Q: The target is an Actinomycetes protein of peptidase inhibitor family I36: MRVSTALAGFTAAAGLIGLTAVPASAAPYDDCRGLQLVCVFEHPDHGGLAVWTGAEDGTYRINYRTRTTGSNVVNSSSSFAHIKAYSGGKSCYVYPGREANLPGGINDNIGQIVITNWNGGLPAC

The starting design is a 76-residue minibinder: MKPLEFDKNGNLVKFDKNASKEELVESFEKAIEELKKEGGFDKETKSKYPSSPRAQRLRKNARKMYVSFHRILQDL

Predicted starting complex, target first:
């Protein structure tokens, strides 16, 4: 009913250019910076949709969907963001206030993100 | 019915787990835009003067909304 009704009216949604032409990625980048978030984007150079955000220090397991689509991290927080690969053992950090396209071995392979007050002894992304 | 509902403190209280990604994104964008209309949550990082307590609260709420929203997206 909820989804089926929306899908049944979906032809009208195809005609609603504003709803489909305003990707979340454009708004989330500016908001990522203004809200001091750590944000993962699906394409390099904060392109596409933001697929994950974090705010507070902590250790965050990344599930399959974000794992396979994350290509860029914008760290607008005052903390370091450690981006740890799901497989292969590779990790890197993004310095506070910086962004980085994820290197091979981590790109589309994110297993964990740690937001914390030091670089973890990791290389920079 | 809204695919996402947030309380006055930015906490996610309900979401339609059967909603499409597009419906969830649209619902979230509307919720954030409503919050932006209240003013004061943008641009604090550009100012050397502290924001008002109200602006700080709105920003905290927006941060919670973003984090909660992307947890839902991650689980789709």
């Amino acid at each position: 009913m909820r989804v089926s009704t929306a899908l049944a009216g979906f032809t009208a949604a195809a005609g609603l250019i504003g709803l489909t032409a305003v990707p979340a990625s454009a708004a989330p980048y500016d908001d990522c910076r203004g809200l001091q978030l750590v944000c993962v984007f699906e394409h390099p150079d904060h392109g596409g949709l933001a697929v994950w955000t974090g705010a507070e220090d902590g250790t965050y397991r990344i599930n399959y969907r974000t794992r396979t689509t994350g290509s860029n991290v914008v760290n607008s927080s005052s903390s370091f963001a450690h981006i740890k690969a799901y497989s292969g053992g590779k990790s890197c950090y993004v310095y506070p206030g910086r962004e980085a396209n994820l290197p091979g071995g981590i790109n589309d392979n994110i297993g964990q993100i740690v937001i914390t007050n030091w670089n973890g002894g990791l290389p920079a992304c | 019915m809204k695919p996402l509902e947030f309380d006055k403190n930015g906490n996610l209280v309900k979401f339609d787990k059967n909603a499409s990604k597009e419906e969830l994104v649209e619902s979230f964008e509307k919720a954030i835009e409503e919050l932006k209309k209240e003013g004061g949550f943008d641009k604090e990082t550009k100012s050397k003067y502290p924001s008002s307590p109200r602006a700080q609260r709105l920003r905290k709420n927006a941060r919670k909304m973003y984090v909660s929203f992307h947890r839902i997206l991650q689980d789709l």

Where do they meet?

A: The binder's second helix lies across target L35 and L37, follows the stretch from A50 to G54, and reaches N63, R65 and T66. From the first helix, binder K36 pairs with target D31. Every structure and binding verdict here is computed, not measured.

Q: Each step is compared with the best design so far, and only improvements carry forward. Binder H70 rests against target A50 through T53, hydrogen-bonding to T53 and the A50 backbone. Any binding benefit from H70N?

A: None. It's a predicted liability. Asparagine touches target W52 and bonds to the T53 backbone, but loses A50 and V51 as the binder shifts. It is probably too small to cover the same surface.

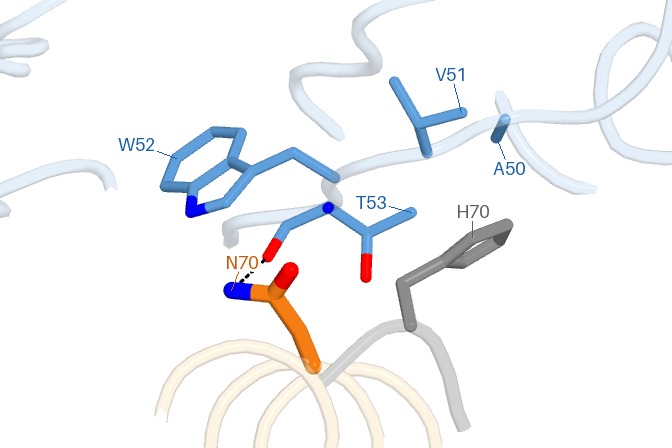
H70N beside target A50, V51, W52 and T53, with the old side chain gray, the new one orange and target residues blue. Only one of the repeated predictions is pictured each time, with dashes for its possible hydrogen bonds; the text counts only contacts that most of the models share.

Q: Binder V67, in the second helix, sits against target G54. Would V67E hurt the binder's grip?

A: Yes, predicted binding weakens greatly. No reliable bound arrangement emerges, so the new contacts are unknown. Pressing a charged group against glycine probably costs it water without offering a partner.

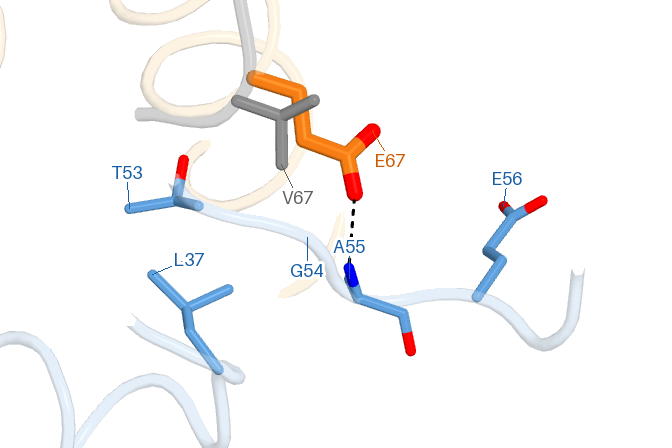
V67E with target L37, T53, G54, A55 and E56.

Q: Binder loop residue F41 leans on target L35. Would you expect F41R to destabilise the complex?

A: Yes, the modelled complex is destabilised. Arginine finds no lasting contact, and the binder moves. A charged side chain seems a poor substitute for an aromatic ring beside leucine.

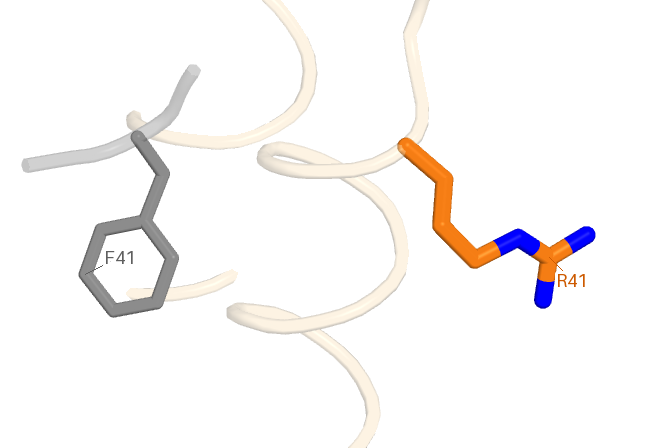
F41R, with the old binder overlaid on the new pose and no target residue near enough to draw.

Q: T45, in the same binder loop, only grazes target R33, G34 and Q36. Would T45W make a stronger or weaker binder?

A: Stronger, by prediction, and the mutation is kept. Tryptophan settles against target D31 and L35, its broad ring probably covering surface that threonine cannot reach. The gain comes despite a shift that takes binder F41 off target L35 and breaks hydrogen bonds to target W52 and R65.

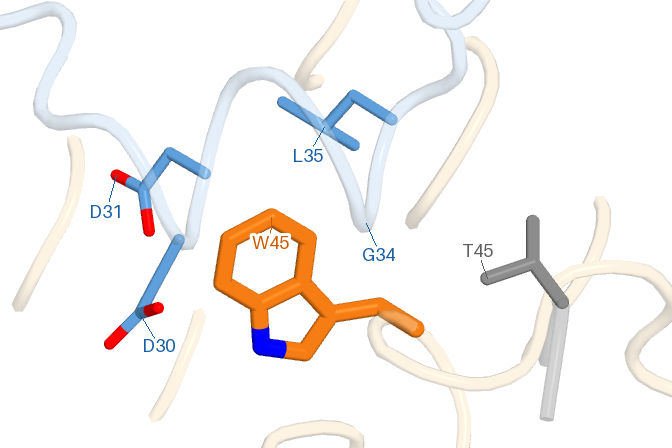
T45W near target D30, D31, G34 and L35, with the old binder overlaid on the new pose.

Q: Binder L73, late in the second helix, has no consistent target contact. Would L73M be a step backward?

A: No, the prediction is more like standing still, so leucine stays. Methionine just brushes target R65, and one hydrophobic side chain apparently stands in for the other.

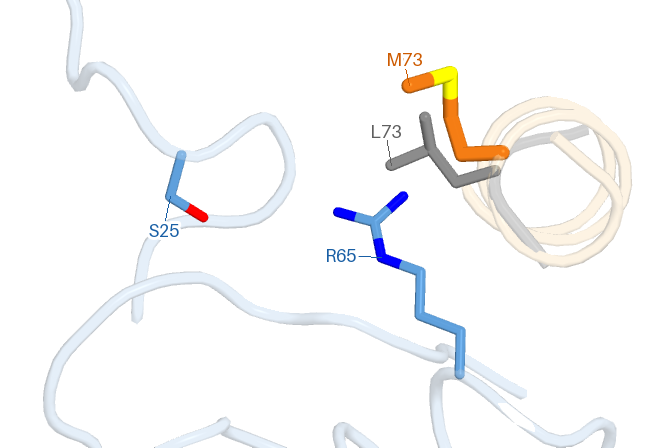
L73M with target S25 and R65.

Q: Binder R59, also in that helix, touches target L35 and now hydrogen-bonds to the G34 backbone. How does R59M change affinity?

A: It raises predicted affinity greatly, and joins T45W in the best design so far. The binder shifts, and methionine keeps the contact with target L35 without the hydrogen bond. An uncharged, flexible chain probably suits that leucine better.

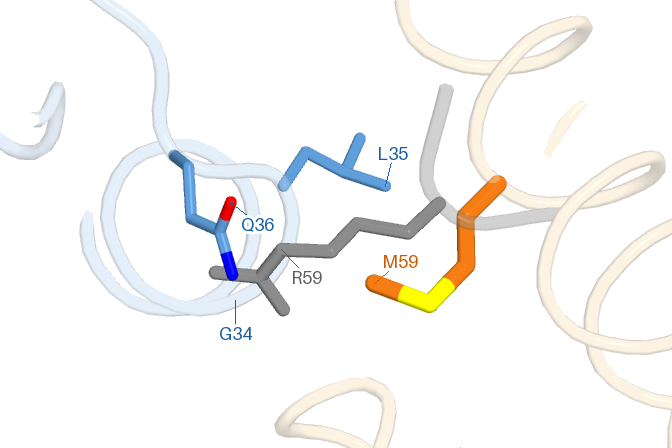
R59M beside target G34, L35 and Q36.

Q: Binder H70 still spans target A50 through T53. Any benefit from H70N in this new background?

A: None. Here it's a large predicted liability. Asparagine touches only target T53, and the shifted binder loses hydrogen bonds from its Y66 to target T53 and its D75 to target N63. Histidine may help seat the whole helix.

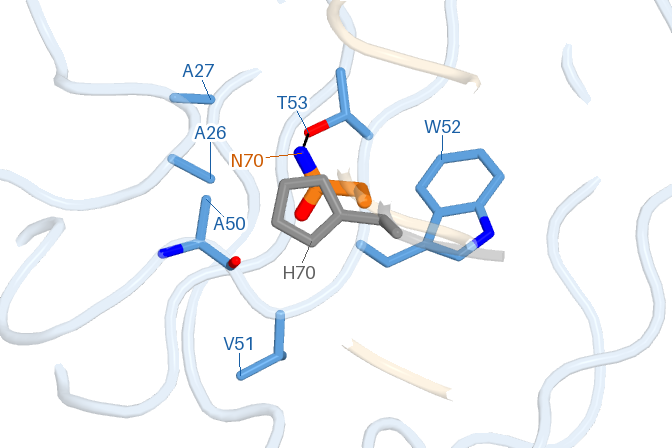
H70N with target A26, A27 and A50 through T53.

Q: E5, in the binder's first strand, makes no lasting contact with the target. Would E5D hurt the grip?

A: No, binding is expected to hold steady. Aspartate keeps the charge and likewise stays off the interface. E5 remains.

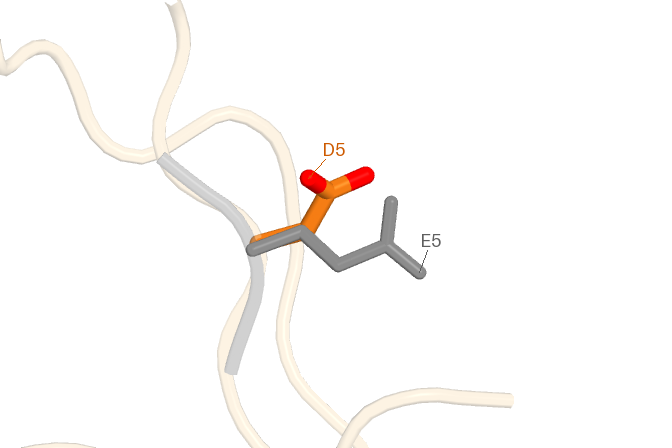
E5D, with the old binder overlaid on the new pose and no target residue within drawing range.

Q: Would you expect H70Y, which puts a larger ring against target A50 through T53, to destabilise the complex?

A: Yes, the complex is predicted to be less stable. Tyrosine covers the same residues but lacks histidine's hydrogen bonds to target A50 and T53. Taken with asparagine, this suggests the position needs both coverage and well-placed polar atoms.

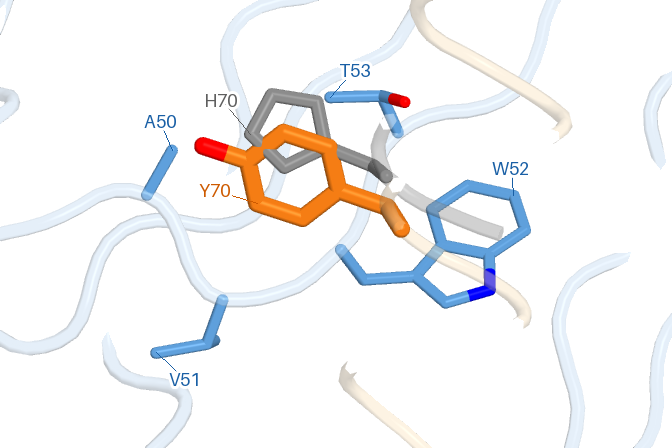
H70Y against target A50, V51, W52 and T53.

Q: Binder K36 forms a salt bridge with target D31. Would you call the K36N variant stronger or weaker?

A: Much weaker in the prediction. Asparagine holds no steady contact, and the binder shifts. Being short and neutral, it probably cannot replace lysine's attraction to the aspartate.

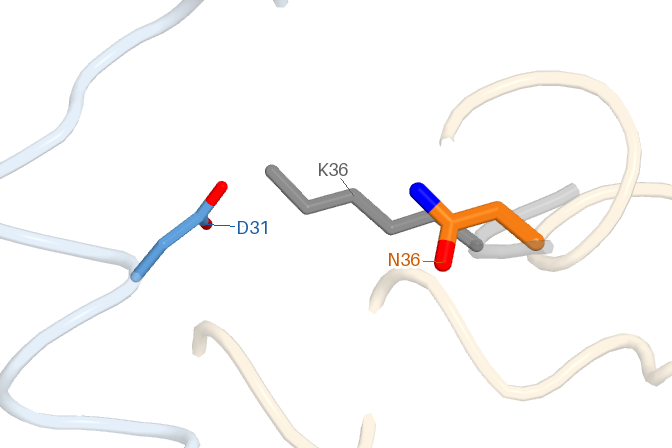
K36N with target D31.

Q: Binder A62, in the second helix, lies against target L35. Would A62V be a step backward?

A: Yes, computed binding worsens sharply. Valine still touches target L35, so the contacts don't explain the loss. Its branched side chain may crowd a tight spot or suit the helix less well.

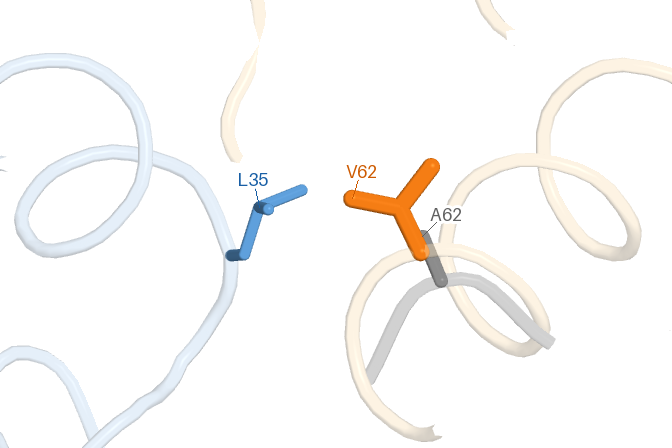
A62V beside target L35.

Q: Back at the salt bridge between binder K36 and target D31, how does K36R change affinity?

A: Predicted affinity is about unchanged, so lysine stays. Arginine forms no steady bridge, yet avoids the penalty seen with asparagine. Positive charge near this acidic patch may matter more than a fixed pairing.

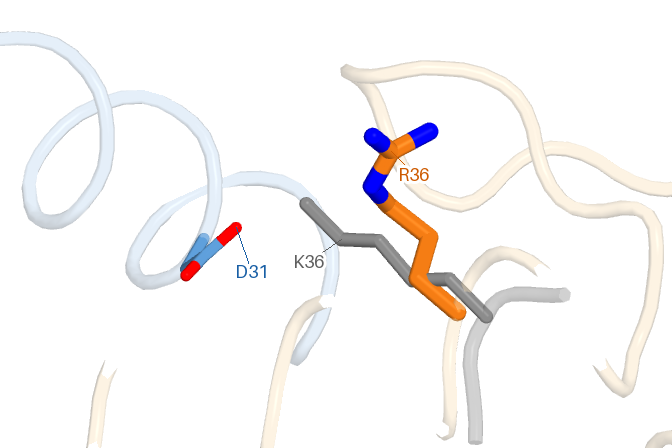
K36R with target D31.

Q: Binder loop residue K43 skims target D30 and D31. Any binding benefit from K43S?

A: No predicted benefit, no harm, and it isn't kept. Serine skims the same pair, suggesting that this lysine's charge contributes little.

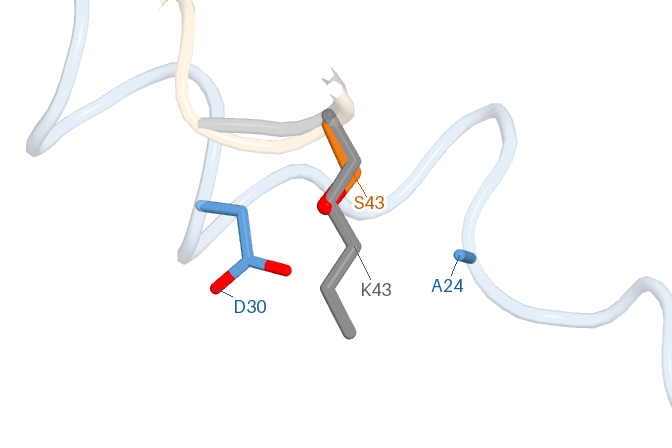
K43S with target A24 and D30.

Q: Binder L73 now lightly touches target R65. Would L73Q hurt the grip?

A: Yes, it is predicted to weaken binding severely. The binder shifts and gains a backbone hydrogen bond to target R65, which doesn't account for a loss. Since methionine is tolerated, hydrophobic character here may support the binder's own packing.

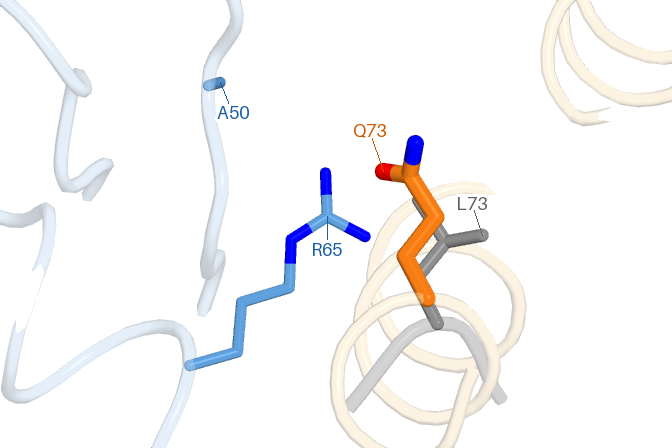
L73Q with target A50 and R65.

Q: Binder R71, in the second helix, lies along target W52 and hydrogen-bonds to the T53 backbone. Would you expect R71E to destabilise the complex?

A: Yes, the modelled complex is greatly destabilised. Glutamate loses both interactions, and the binder moves. It probably lacks the reach to cover the tryptophan, and its side chain cannot donate a hydrogen bond to a backbone carbonyl.

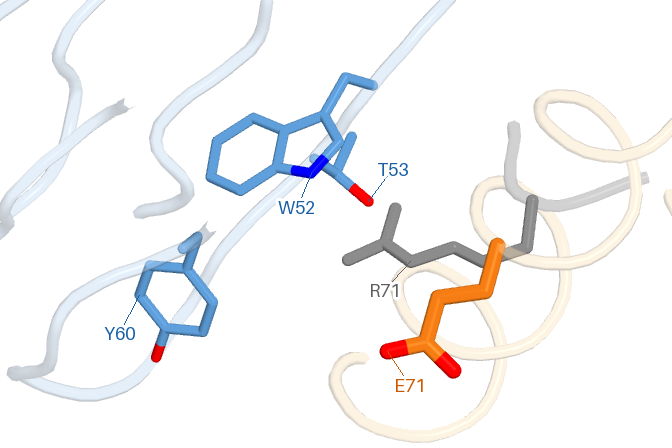
R71E near target W52, T53 and Y60.

Q: Binder W45 now covers target D31, G34 and L35 and hydrogen-bonds to D31. Is the reversion W45T stronger or weaker?

A: Far weaker, by prediction, so tryptophan stays. Threonine merely grazes target G34 as the binder shifts. The large ring appears to remain important with M59 in place.

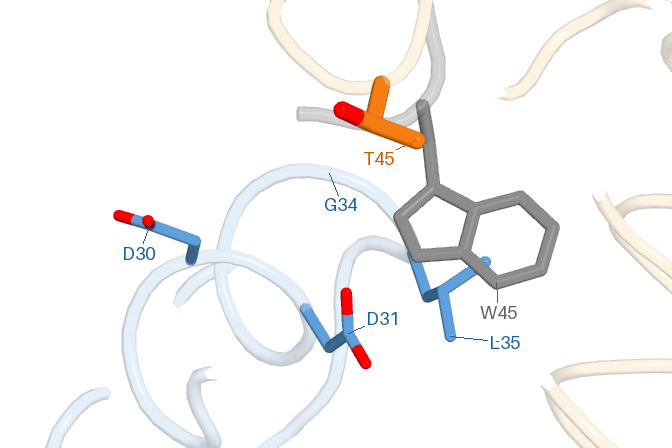
W45T beside target D30, D31, G34 and L35.

Q: Binder E34, in the first helix, has no regular partner on the target. Would E34R be a step backward?

A: No, predicted binding stands still, and E34 remains. Arginine finds no partner either, so charge here seems unimportant.

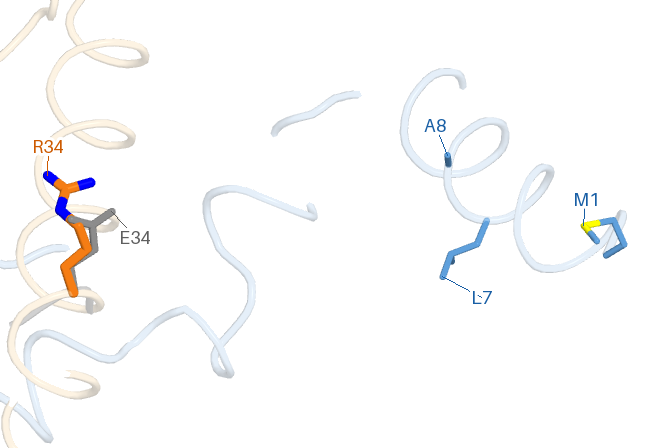
E34R with target M1, L7 and A8.

Q: The binder's own L35, next along that helix, also lacks a stable target contact. How does L35V change affinity?

A: It leaves computed affinity about the same and isn't kept. Valine doesn't engage the target, and the binder presumably accommodates the smaller hydrophobic group.

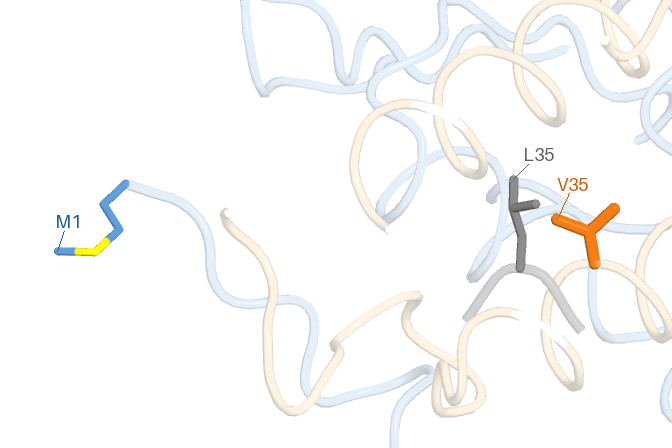
Binder mutation L35V with target M1.

Q: V13, in the binder's second strand, makes no persistent target contact. Any binding benefit from V13W?

A: None. It's a predicted liability. Tryptophan makes no persistent contact either, so the interface offers no explanation. Its bulk might disturb the binder's fold.

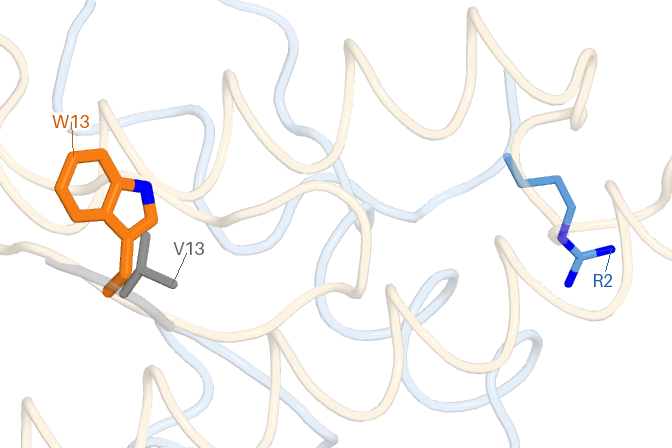
V13W with target R2.

Q: Which design comes out best overall?

A: The one carrying T45W and R59M, predicted with a confident interface to bind far better than the start: MKPLEFDKNGNLVKFDKNASKEELVESFEKAIEELKKEGGFDKEWKSKYPSSPRAQRLMKNARKMYVSFHRILQDL

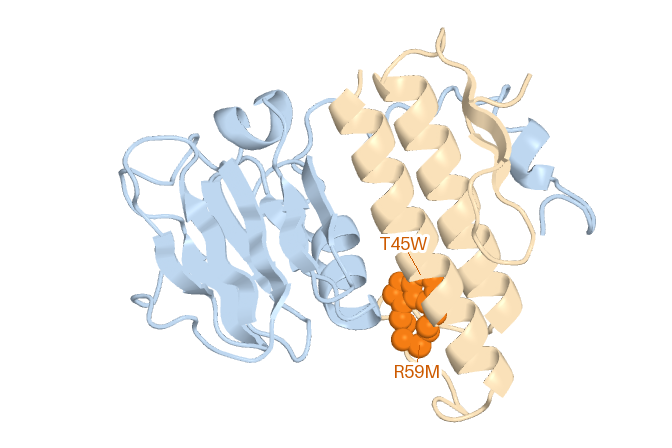
The final complex, with the target pale blue, the binder pale orange and the changed side chains, W45 and M59, as orange spheres.

Q: So what does this target want from a binder?

A: The predictions favor a hydrophobic surround for target L35: a large aromatic at binder position 45, methionine at 59 and a small alanine at 62. Binder R63 and Y66 also contact that leucine, though neither is tested by mutation. Near target D31, they favor a positive charge at binder position 36, either lysine or arginine.

Along target A50 to G54, the favored binder residues are valine at 67, histidine at 70 for its combined packing and hydrogen bonds, and arginine at 71. Binder position 73 does best when hydrophobic, despite making little contact.

The predictions argue against glutamate at binder positions 67 and 71, asparagine at 36, asparagine or tyrosine at 70, and glutamine at 73. They also disfavor extra bulk at 62 or 13 and, at least in the starting design, arginine at 41.